Client: The target is a winged helix DNA-binding domain-containing protein from Microlunatus endophyticus.

Target sequence: MFEYVTLCGFPLDHETAAQALVEPARRMGADYSSDALDVLIDASHGYPYFLQEYGASIWDLAASSTFTVSDAKAAIEVGQAQLDAGFYPGRWDRATGTERRYTIAMAALTDPEPMTRAIADHLETTLSSVSGIRDELIKKRMIYSPERGRVAFTVPGMSEYIRRQTDTQSPGQTGQPRHAGP

Starting binder: MSEVERLKDRIFDVLIDKDLSREEKRRSLQEIFEEVKELARTGRVSARKLRFSFSVQFSVFPDLSKAFEELLDQ

A model of the two together, with the target as the first chain:
Amino acid sequence: MFEYVTLCGFPLDHETAAQALVEPARRMGADYSSDALDVLIDASHGYPYFLQEYGASIWDLAASSTFTVSDAKAAIEVGQAQLDAGFYPGRWDRATGTERRYTIAMAALTDPEPMTRAIADHLETTLSSVSGIRDELIKKRMIYSPERGRVAFTVPGMSEYIRRQTDTQSPGQTGQPRHAGP
Amino acid sequence: MSEVERLKDRIFDVLIDKDLSREEKRRSLQEIFEEVKELARTGRVSARKLRFSFSVQFSVFPDLSKAFEELLDQ
Repeated sequence: MFEYVTLCGFPLDHETAAQALVEPARRMGADYSSDALDVLIDASHGYPYFLQEYGASIWDLAASSTFTVSDAKAAIEVGQAQLDAGFYPGRWDRATGTERRYTIAMAALTDPEPMTRAIADHLETTLSSVSGIRDELIKKRMIYSPERGRVAFTVPGMSEYIRRQTDTQSPGQTGQPRHAGP
Repeated sequence: MSEVERLKDRIFDVLIDKDLSREEKRRSLQEIFEEVKELARTGRVSARKLRFSFSVQFSVFPDLSKAFEELLDQ
């Protein structure tokens, strides 16, 4: 039973996620179509942080008090860009250069929960050489161990973000997105 | 990073921490909630901004969610 994770708020089931979006909107005179909710909740993977970002974005961009699927899709695009500009870089910046090399190796492997042996092999080194790096990344909450000998990113979309950063060739060379202040 | 964004990030880190029990997470979110109350009290952040920044994350604990909505309804 996933009771422990659900009680700790990760990830939210569909009903709880829907209520969390709908209740504050209705207090302010807005509502969601059911398919708009489904689109937002699916995109969030049930993560409250992502739901919160998308809910704020749809509120800002919607033209009317009933939020549509089209509004939801636009809000996800805007919300994803905001995550790429702040949330993911903030987590990426926690890692040192050697730790980033480890996460880059993780992102390059097709398995979303790669074996630590596979990561070491990709880096052309030994398991013992990188065990301290793995442990530091766990302390920093960038990765976790879903089972012995495996690691995974703590947040959805992190692999995709890292691949985008390492695939960027020229126009974003400095890497830090500019964000309008609060 | 704004104070709002810093507090949102702290909540996220508490929620993803697999070493914290449910009670430890509640206690940590309660502490963060006290800082959110200060933002509301001083008027530095609007009630609307606070609602759209924190309501979903506090919904993981019904008592905190209720206290948060009561705070903003004042």

Consultant: The structures and binding effects here come from a prediction model, so they are presumably sensible estimates, but none is a measurement.

Client: What does L15F do, in the binder's first helix?

Consultant: It is predicted to leave binding about the same. The leucine rests against the target's F10, and phenylalanine keeps that contact while also reaching P48. There seems to be room for a larger nonpolar group but no reward for it, so the starting design remains our reference.

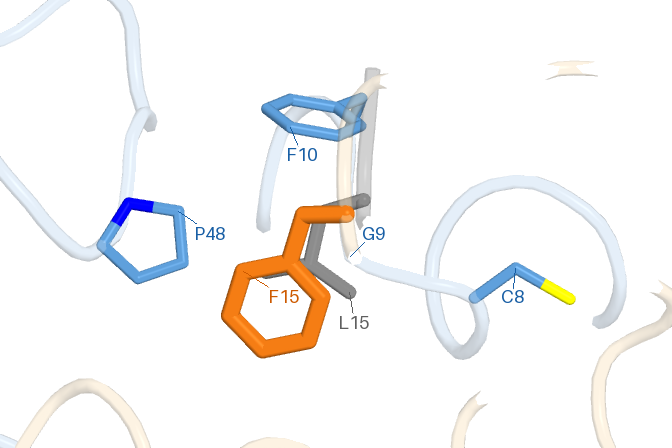
L15F beside target F10 and P48, with the old side chain in gray, the new one in orange and target residues in blue. Each close-up shows one of several predicted models, with close polar atoms joined by dashes; the text goes by what most predictions agree on, which may be fewer bonds.

Client: And I16L, next door?

Consultant: This mutant is predicted to bind more weakly. Isoleucine touches the target's F10, whereas leucine leaves it for T154 and V155. The side chains are equally large but branch at different points, so shape probably matters here as well as greasiness.

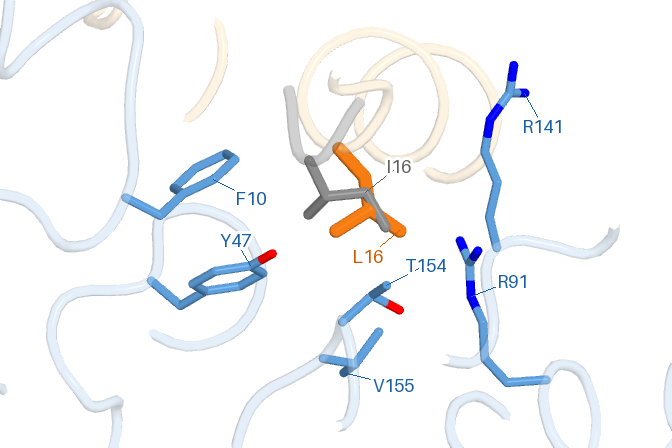
I16L with target F10, T154 and V155.

Client: What about F52Y, in the third helix?

Consultant: Weaker binding is predicted. The binder's phenylalanine lies against target M28, A56 and W59. Tyrosine keeps A56 and the backbone hydrogen bond with target Q52, but loses M28 and W59. Its hydroxyl may be hard to accommodate on this nonpolar patch.

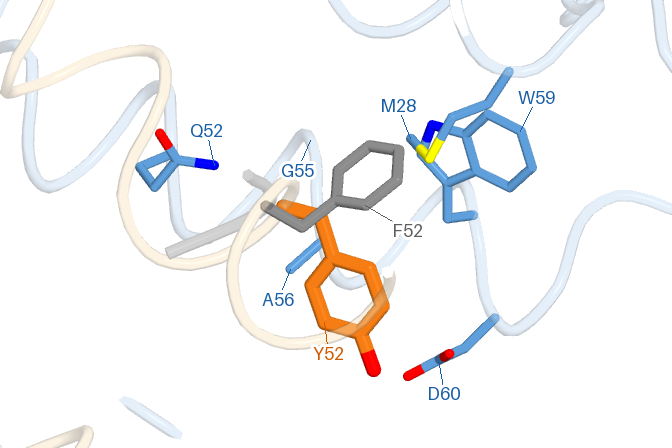
F52Y with target M28, Q52, A56 and W59.

Client: How does R51W fare, on the same helix?

Consultant: The prediction is that it binds more weakly. The arginine leans on target P24 and M28, with its positive charge near the target's equally positive R27. Tryptophan removes that repulsion, keeps those neighbors and touches R27 too. The contacts don't explain the decline, though a bulky, rigid ring may fit awkwardly.

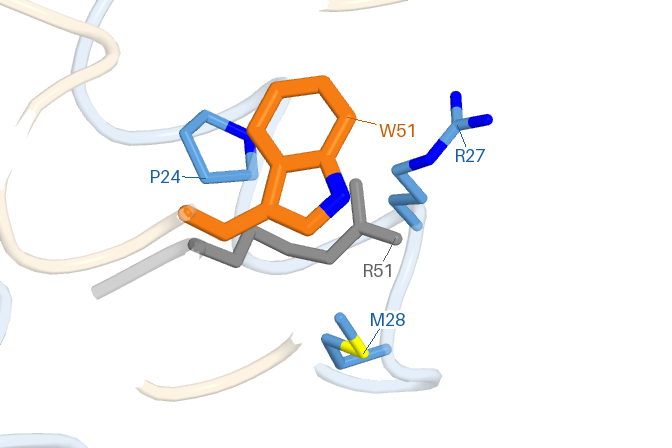
R51W with target P24, R27 and M28.

Client: Back in the first helix, what comes of R10E?

Consultant: It is predicted to bind more tightly, and it becomes the reference. Neither side chain makes lasting contact with the target, although binder F54 gains a backbone hydrogen bond with target Q52. The effect is presumably indirect. Reversing the charge might steady the binder's helix, or suit a target face that carries R91, R94 and R141.

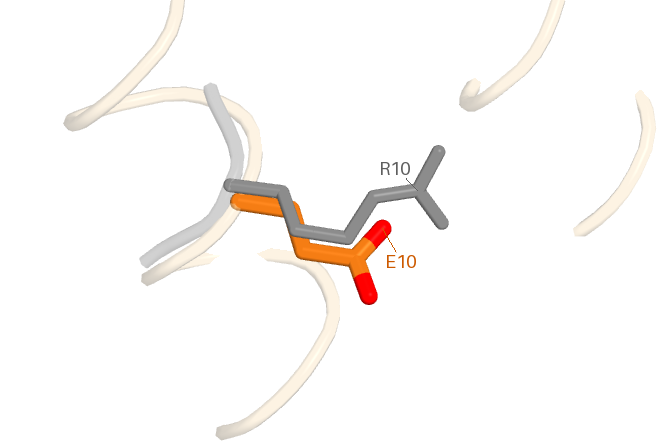
R10E, with no target residue near enough to be drawn.

Client: With E10 in place, what does L15H do?

Consultant: The mutant is expected to bind more weakly. Histidine keeps leucine's contact with target F10 and adds P48, but the binder's F54 hydrogen bond and its D73 salt bridge to target R27 disappear. Phenylalanine reaches the same neighbors without a penalty, which suggests that histidine's polarity is the problem.

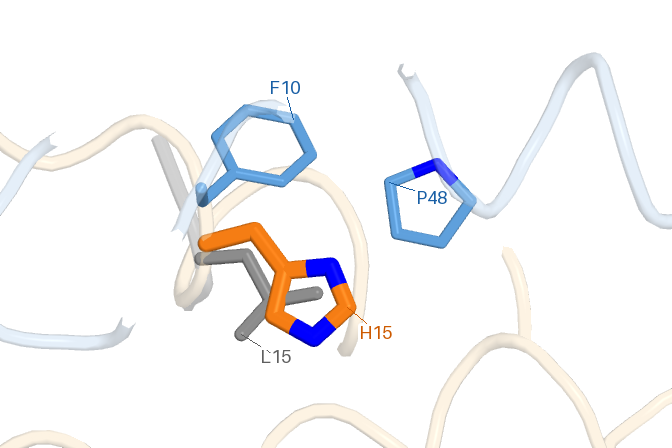
L15H with target F10 and P48.

Client: What happens with F54V, in the third helix?

Consultant: Predicted binding is much weaker. The position keeps its backbone hydrogen bond with target Q52, yet binder F52 loses its own, and binder D9 loses its salt bridges to target R91 and R94. The phenylalanine may support the binder's fold, which a small residue less suited to helices could unsettle.

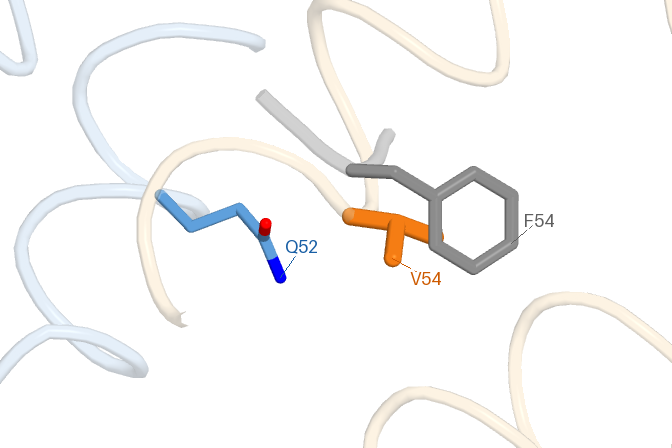
F54V with target Q52.

Client: And F12Y, in the first helix?

Consultant: That swap is predicted to weaken binding greatly. The phenylalanine sits among target Y47, Y49, F87, R91 and V155. Tyrosine keeps them all and adds a hydrogen bond to the backbone of T154, so the contacts alone don't account for the result. Perhaps burying a hydroxyl in this largely nonpolar pocket costs more than the bond repays.

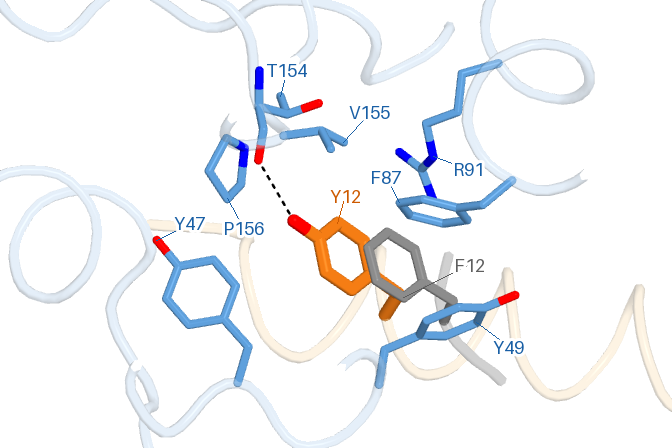
F12Y with target Y47, Y49, F87, R91, T154 and V155.

Client: What about K8S, a turn earlier?

Consultant: The model predicts far weaker binding and cannot place this mutant on the target with confidence. The lysine lies along target Y49 and forms a salt bridge with E53. Serine is short and uncharged, so it probably does neither, though there is no reliable structure to show it.

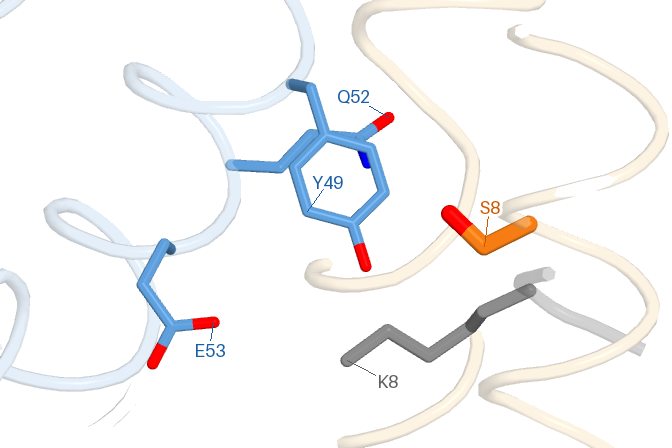
K8S with target Y49, Q52 and E53.

Client: What does R51E give?

Consultant: Tighter predicted binding, so the reference is now R10E/R51E. The arginine touches target P24 and sits near R27, while glutamate holds no persistent contact. Relief of charge repulsion may contribute, but tryptophan removes the charge too and fares worse, so a smaller or negative side chain may be what counts.

The binder also settles differently. Its D9 hydrogen-bonds to target Y49, F12 reaches F50, and L15 reaches Y47. Meanwhile, the salt bridges from binder K8 to target E53, and from binder D9 and D13 to target R94, are lost.

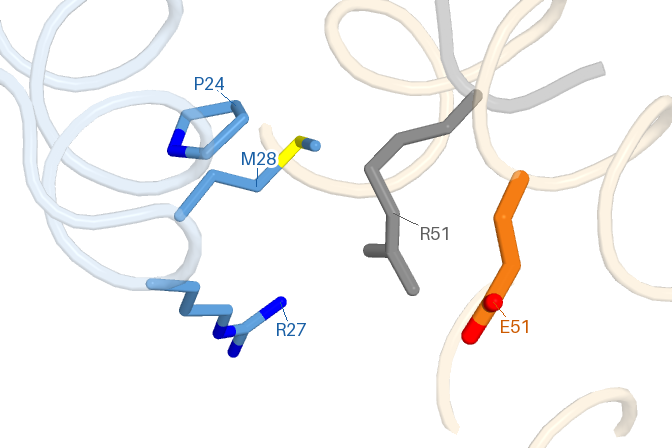
R51E with target P24, R27 and M28.

Client: How about Q30M, in the second helix?

Consultant: It is predicted to bind much more weakly. In the reference, the glutamine touches target F2 and V5 and hydrogen-bonds to the backbone of F2. Methionine's side chain cannot donate that bond and finds no stable partner. The binder moves, regaining salt bridges to target E53 and R94 but losing the new contacts of its D9, F12 and L15. Glutamine seems to help hold the newer arrangement.

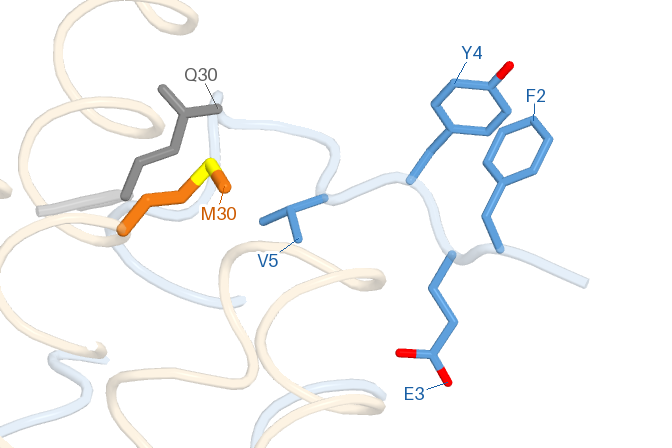
Q30M with target F2, E3, Y4 and V5.

Client: And F52L?

Consultant: Predicted binding is essentially unchanged, and the reference stays. By now the binder's phenylalanine rests only on target M28, alongside its backbone hydrogen bond with Q52, and leucine preserves this. Taken with the tyrosine result, that suggests a nonpolar side chain matters more than an aromatic ring.

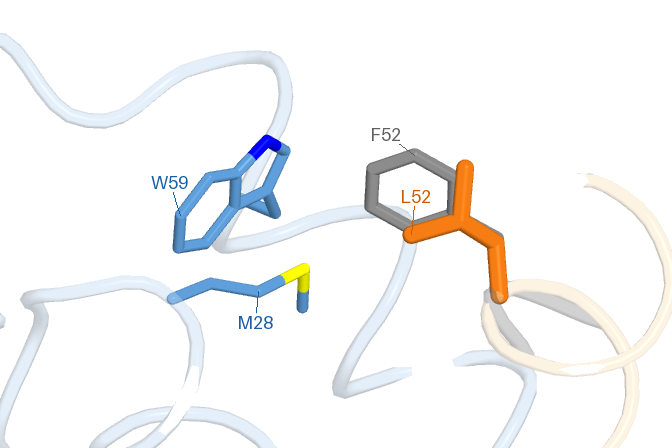
F52L with target M28 and W59.

Client: What does L15H do on the R10E/R51E background?

Consultant: Here it is expected to bind far more weakly. The leucine now nestles against target F10, Y47 and P48. Histidine keeps only F10 and hydrogen-bonds to the backbone of T6. The binder repositions, and its F12 loses target Y49 and F50. A polar ring plausibly costs more now that this position is more enclosed.

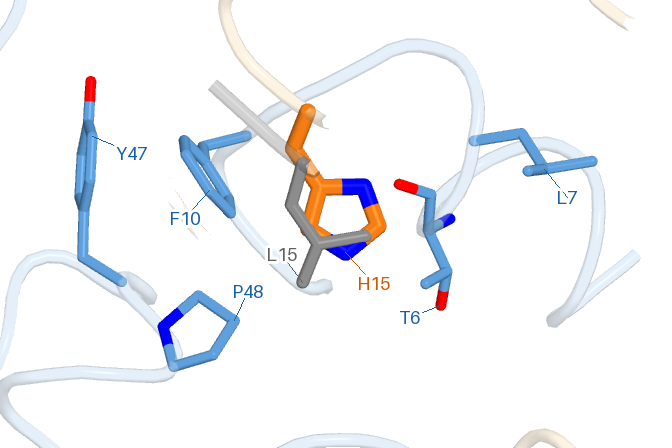
L15H with target T6, F10, Y47 and P48.

Client: What is the effect of K8R?

Consultant: The mutant is predicted to bind more weakly. Arginine keeps lysine's contact with target Y49 and adds Q52, but binder L15 loses target Y47 and binder I16 loses V155. Positive charge alone is evidently not enough. With serine also unfavorable, the site may prefer lysine's long, slender shape.

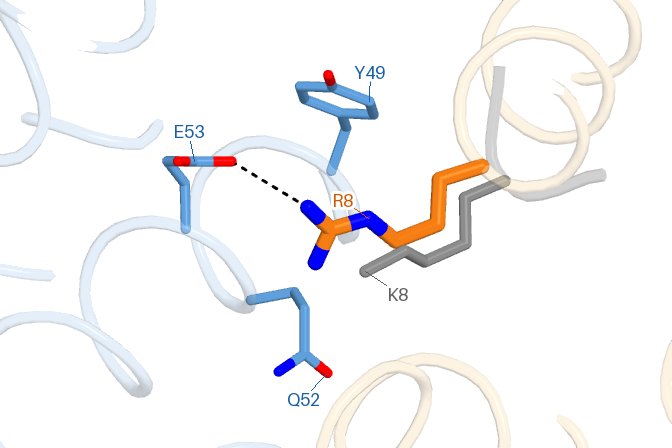
K8R with target Y49, Q52 and E53.

Client: And V56H, in the third helix?

Consultant: Much weaker binding is predicted, with no trustworthy placement of the binder. The valine fits among target A20, P48, L51 and Q52, and makes a backbone hydrogen bond with Q52. Histidine is probably too large and polar for that small hollow.

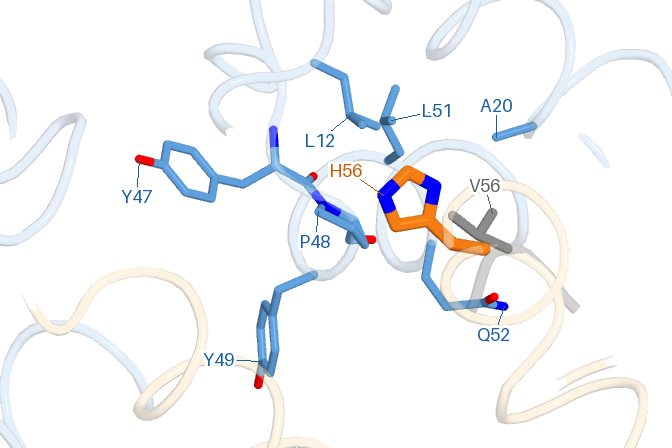
V56H, laid onto the earlier design's pose, with target A20, P48, L51 and Q52.

Client: How does D9V turn out, in the first helix?

Consultant: This one is predicted to bind more tightly, and it joins the reference. The aspartate hydrogen-bonds to target Y49, whereas valine lies against the rings of Y49 and F87, probably extending the nonpolar patch around binder F12. Binder E5 takes over the hydrogen bond to Y49. Binder Q30 loses its bond to the backbone of target F2, so that bond appears dispensable here.

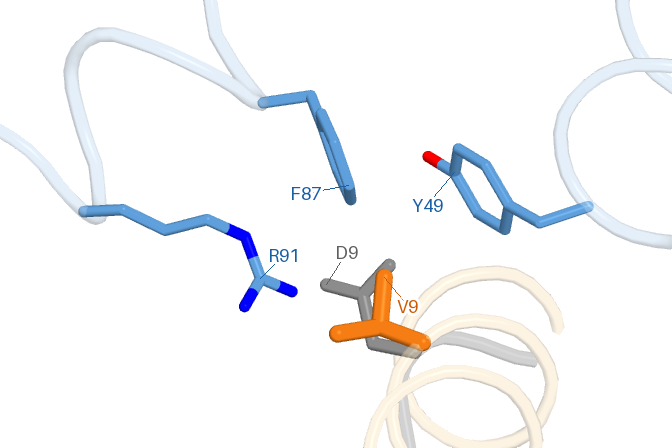
D9V with target Y49, F87 and R91.

Client: What about Q57M, in the third helix?

Consultant: The prediction is for much weaker binding. The glutamine only grazes target P48, Y49 and Q52. Methionine presses on P48 and Y49 and makes a backbone hydrogen bond with Q52, but the binder shifts, and its F12 loses target F50 and R91. The local gain seems to come at the expense of that pocket.

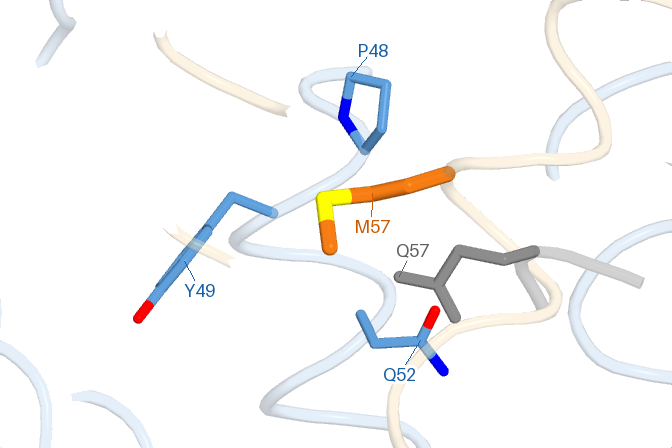
Q57M with target P48, Y49 and Q52.

Client: Which design comes out best overall?

Consultant: D9V/R10E/R51E. It is predicted to bind far more tightly than the starting design, with a confidently modelled interface.

Its sequence: MSEVERLKVEIFDVLIDKDLSREEKRRSLQEIFEEVKELARTGRVSARKLEFSFSVQFSVFPDLSKAFEELLDQ

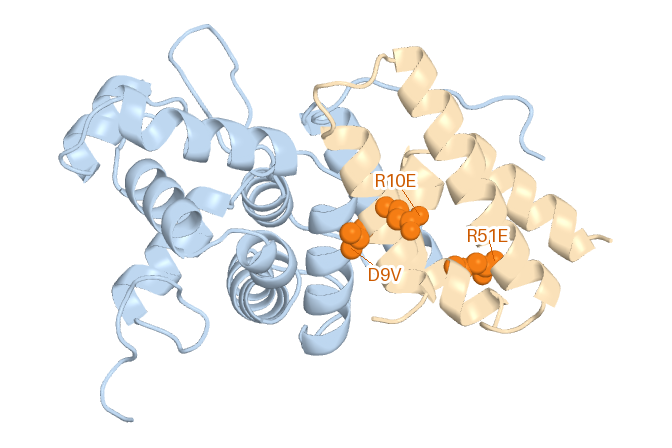
The final complex, with the target in pale blue, the binder in pale orange and side chains that differ from the start as orange spheres.

Client: So what does this target want from a binder?

Consultant: The predictions favor a well-fitted nonpolar face on the first helix. Binder F12 fills the pocket formed by target Y47, Y49, F50, F87, R91, V155 and P156. Around it, the binder does best with valine at 9, leucine or phenylalanine at 15, isoleucine at 16, and lysine at 8 along target Y49. Binder D13 and D17 supply salt bridges to target R91 and R141.

On the third helix, the predictions favor compact valine at 56, phenylalanine or leucine at 52 against target M28, and keeping F54 and Q57. On the second, binder Q30, F33 and E34 lie against the target's N-terminal stretch around F2. Glutamate is preferred over arginine at binder positions 10 and 51, even without direct contact.

They argue against hydroxyls at binder positions 12 and 52, histidine at 15 and 56, tryptophan at 51, and methionine at 30 and 57. An extra hydrogen bond or salt bridge is no guarantee of tighter predicted binding, especially when it comes with a looser fit around binder F12.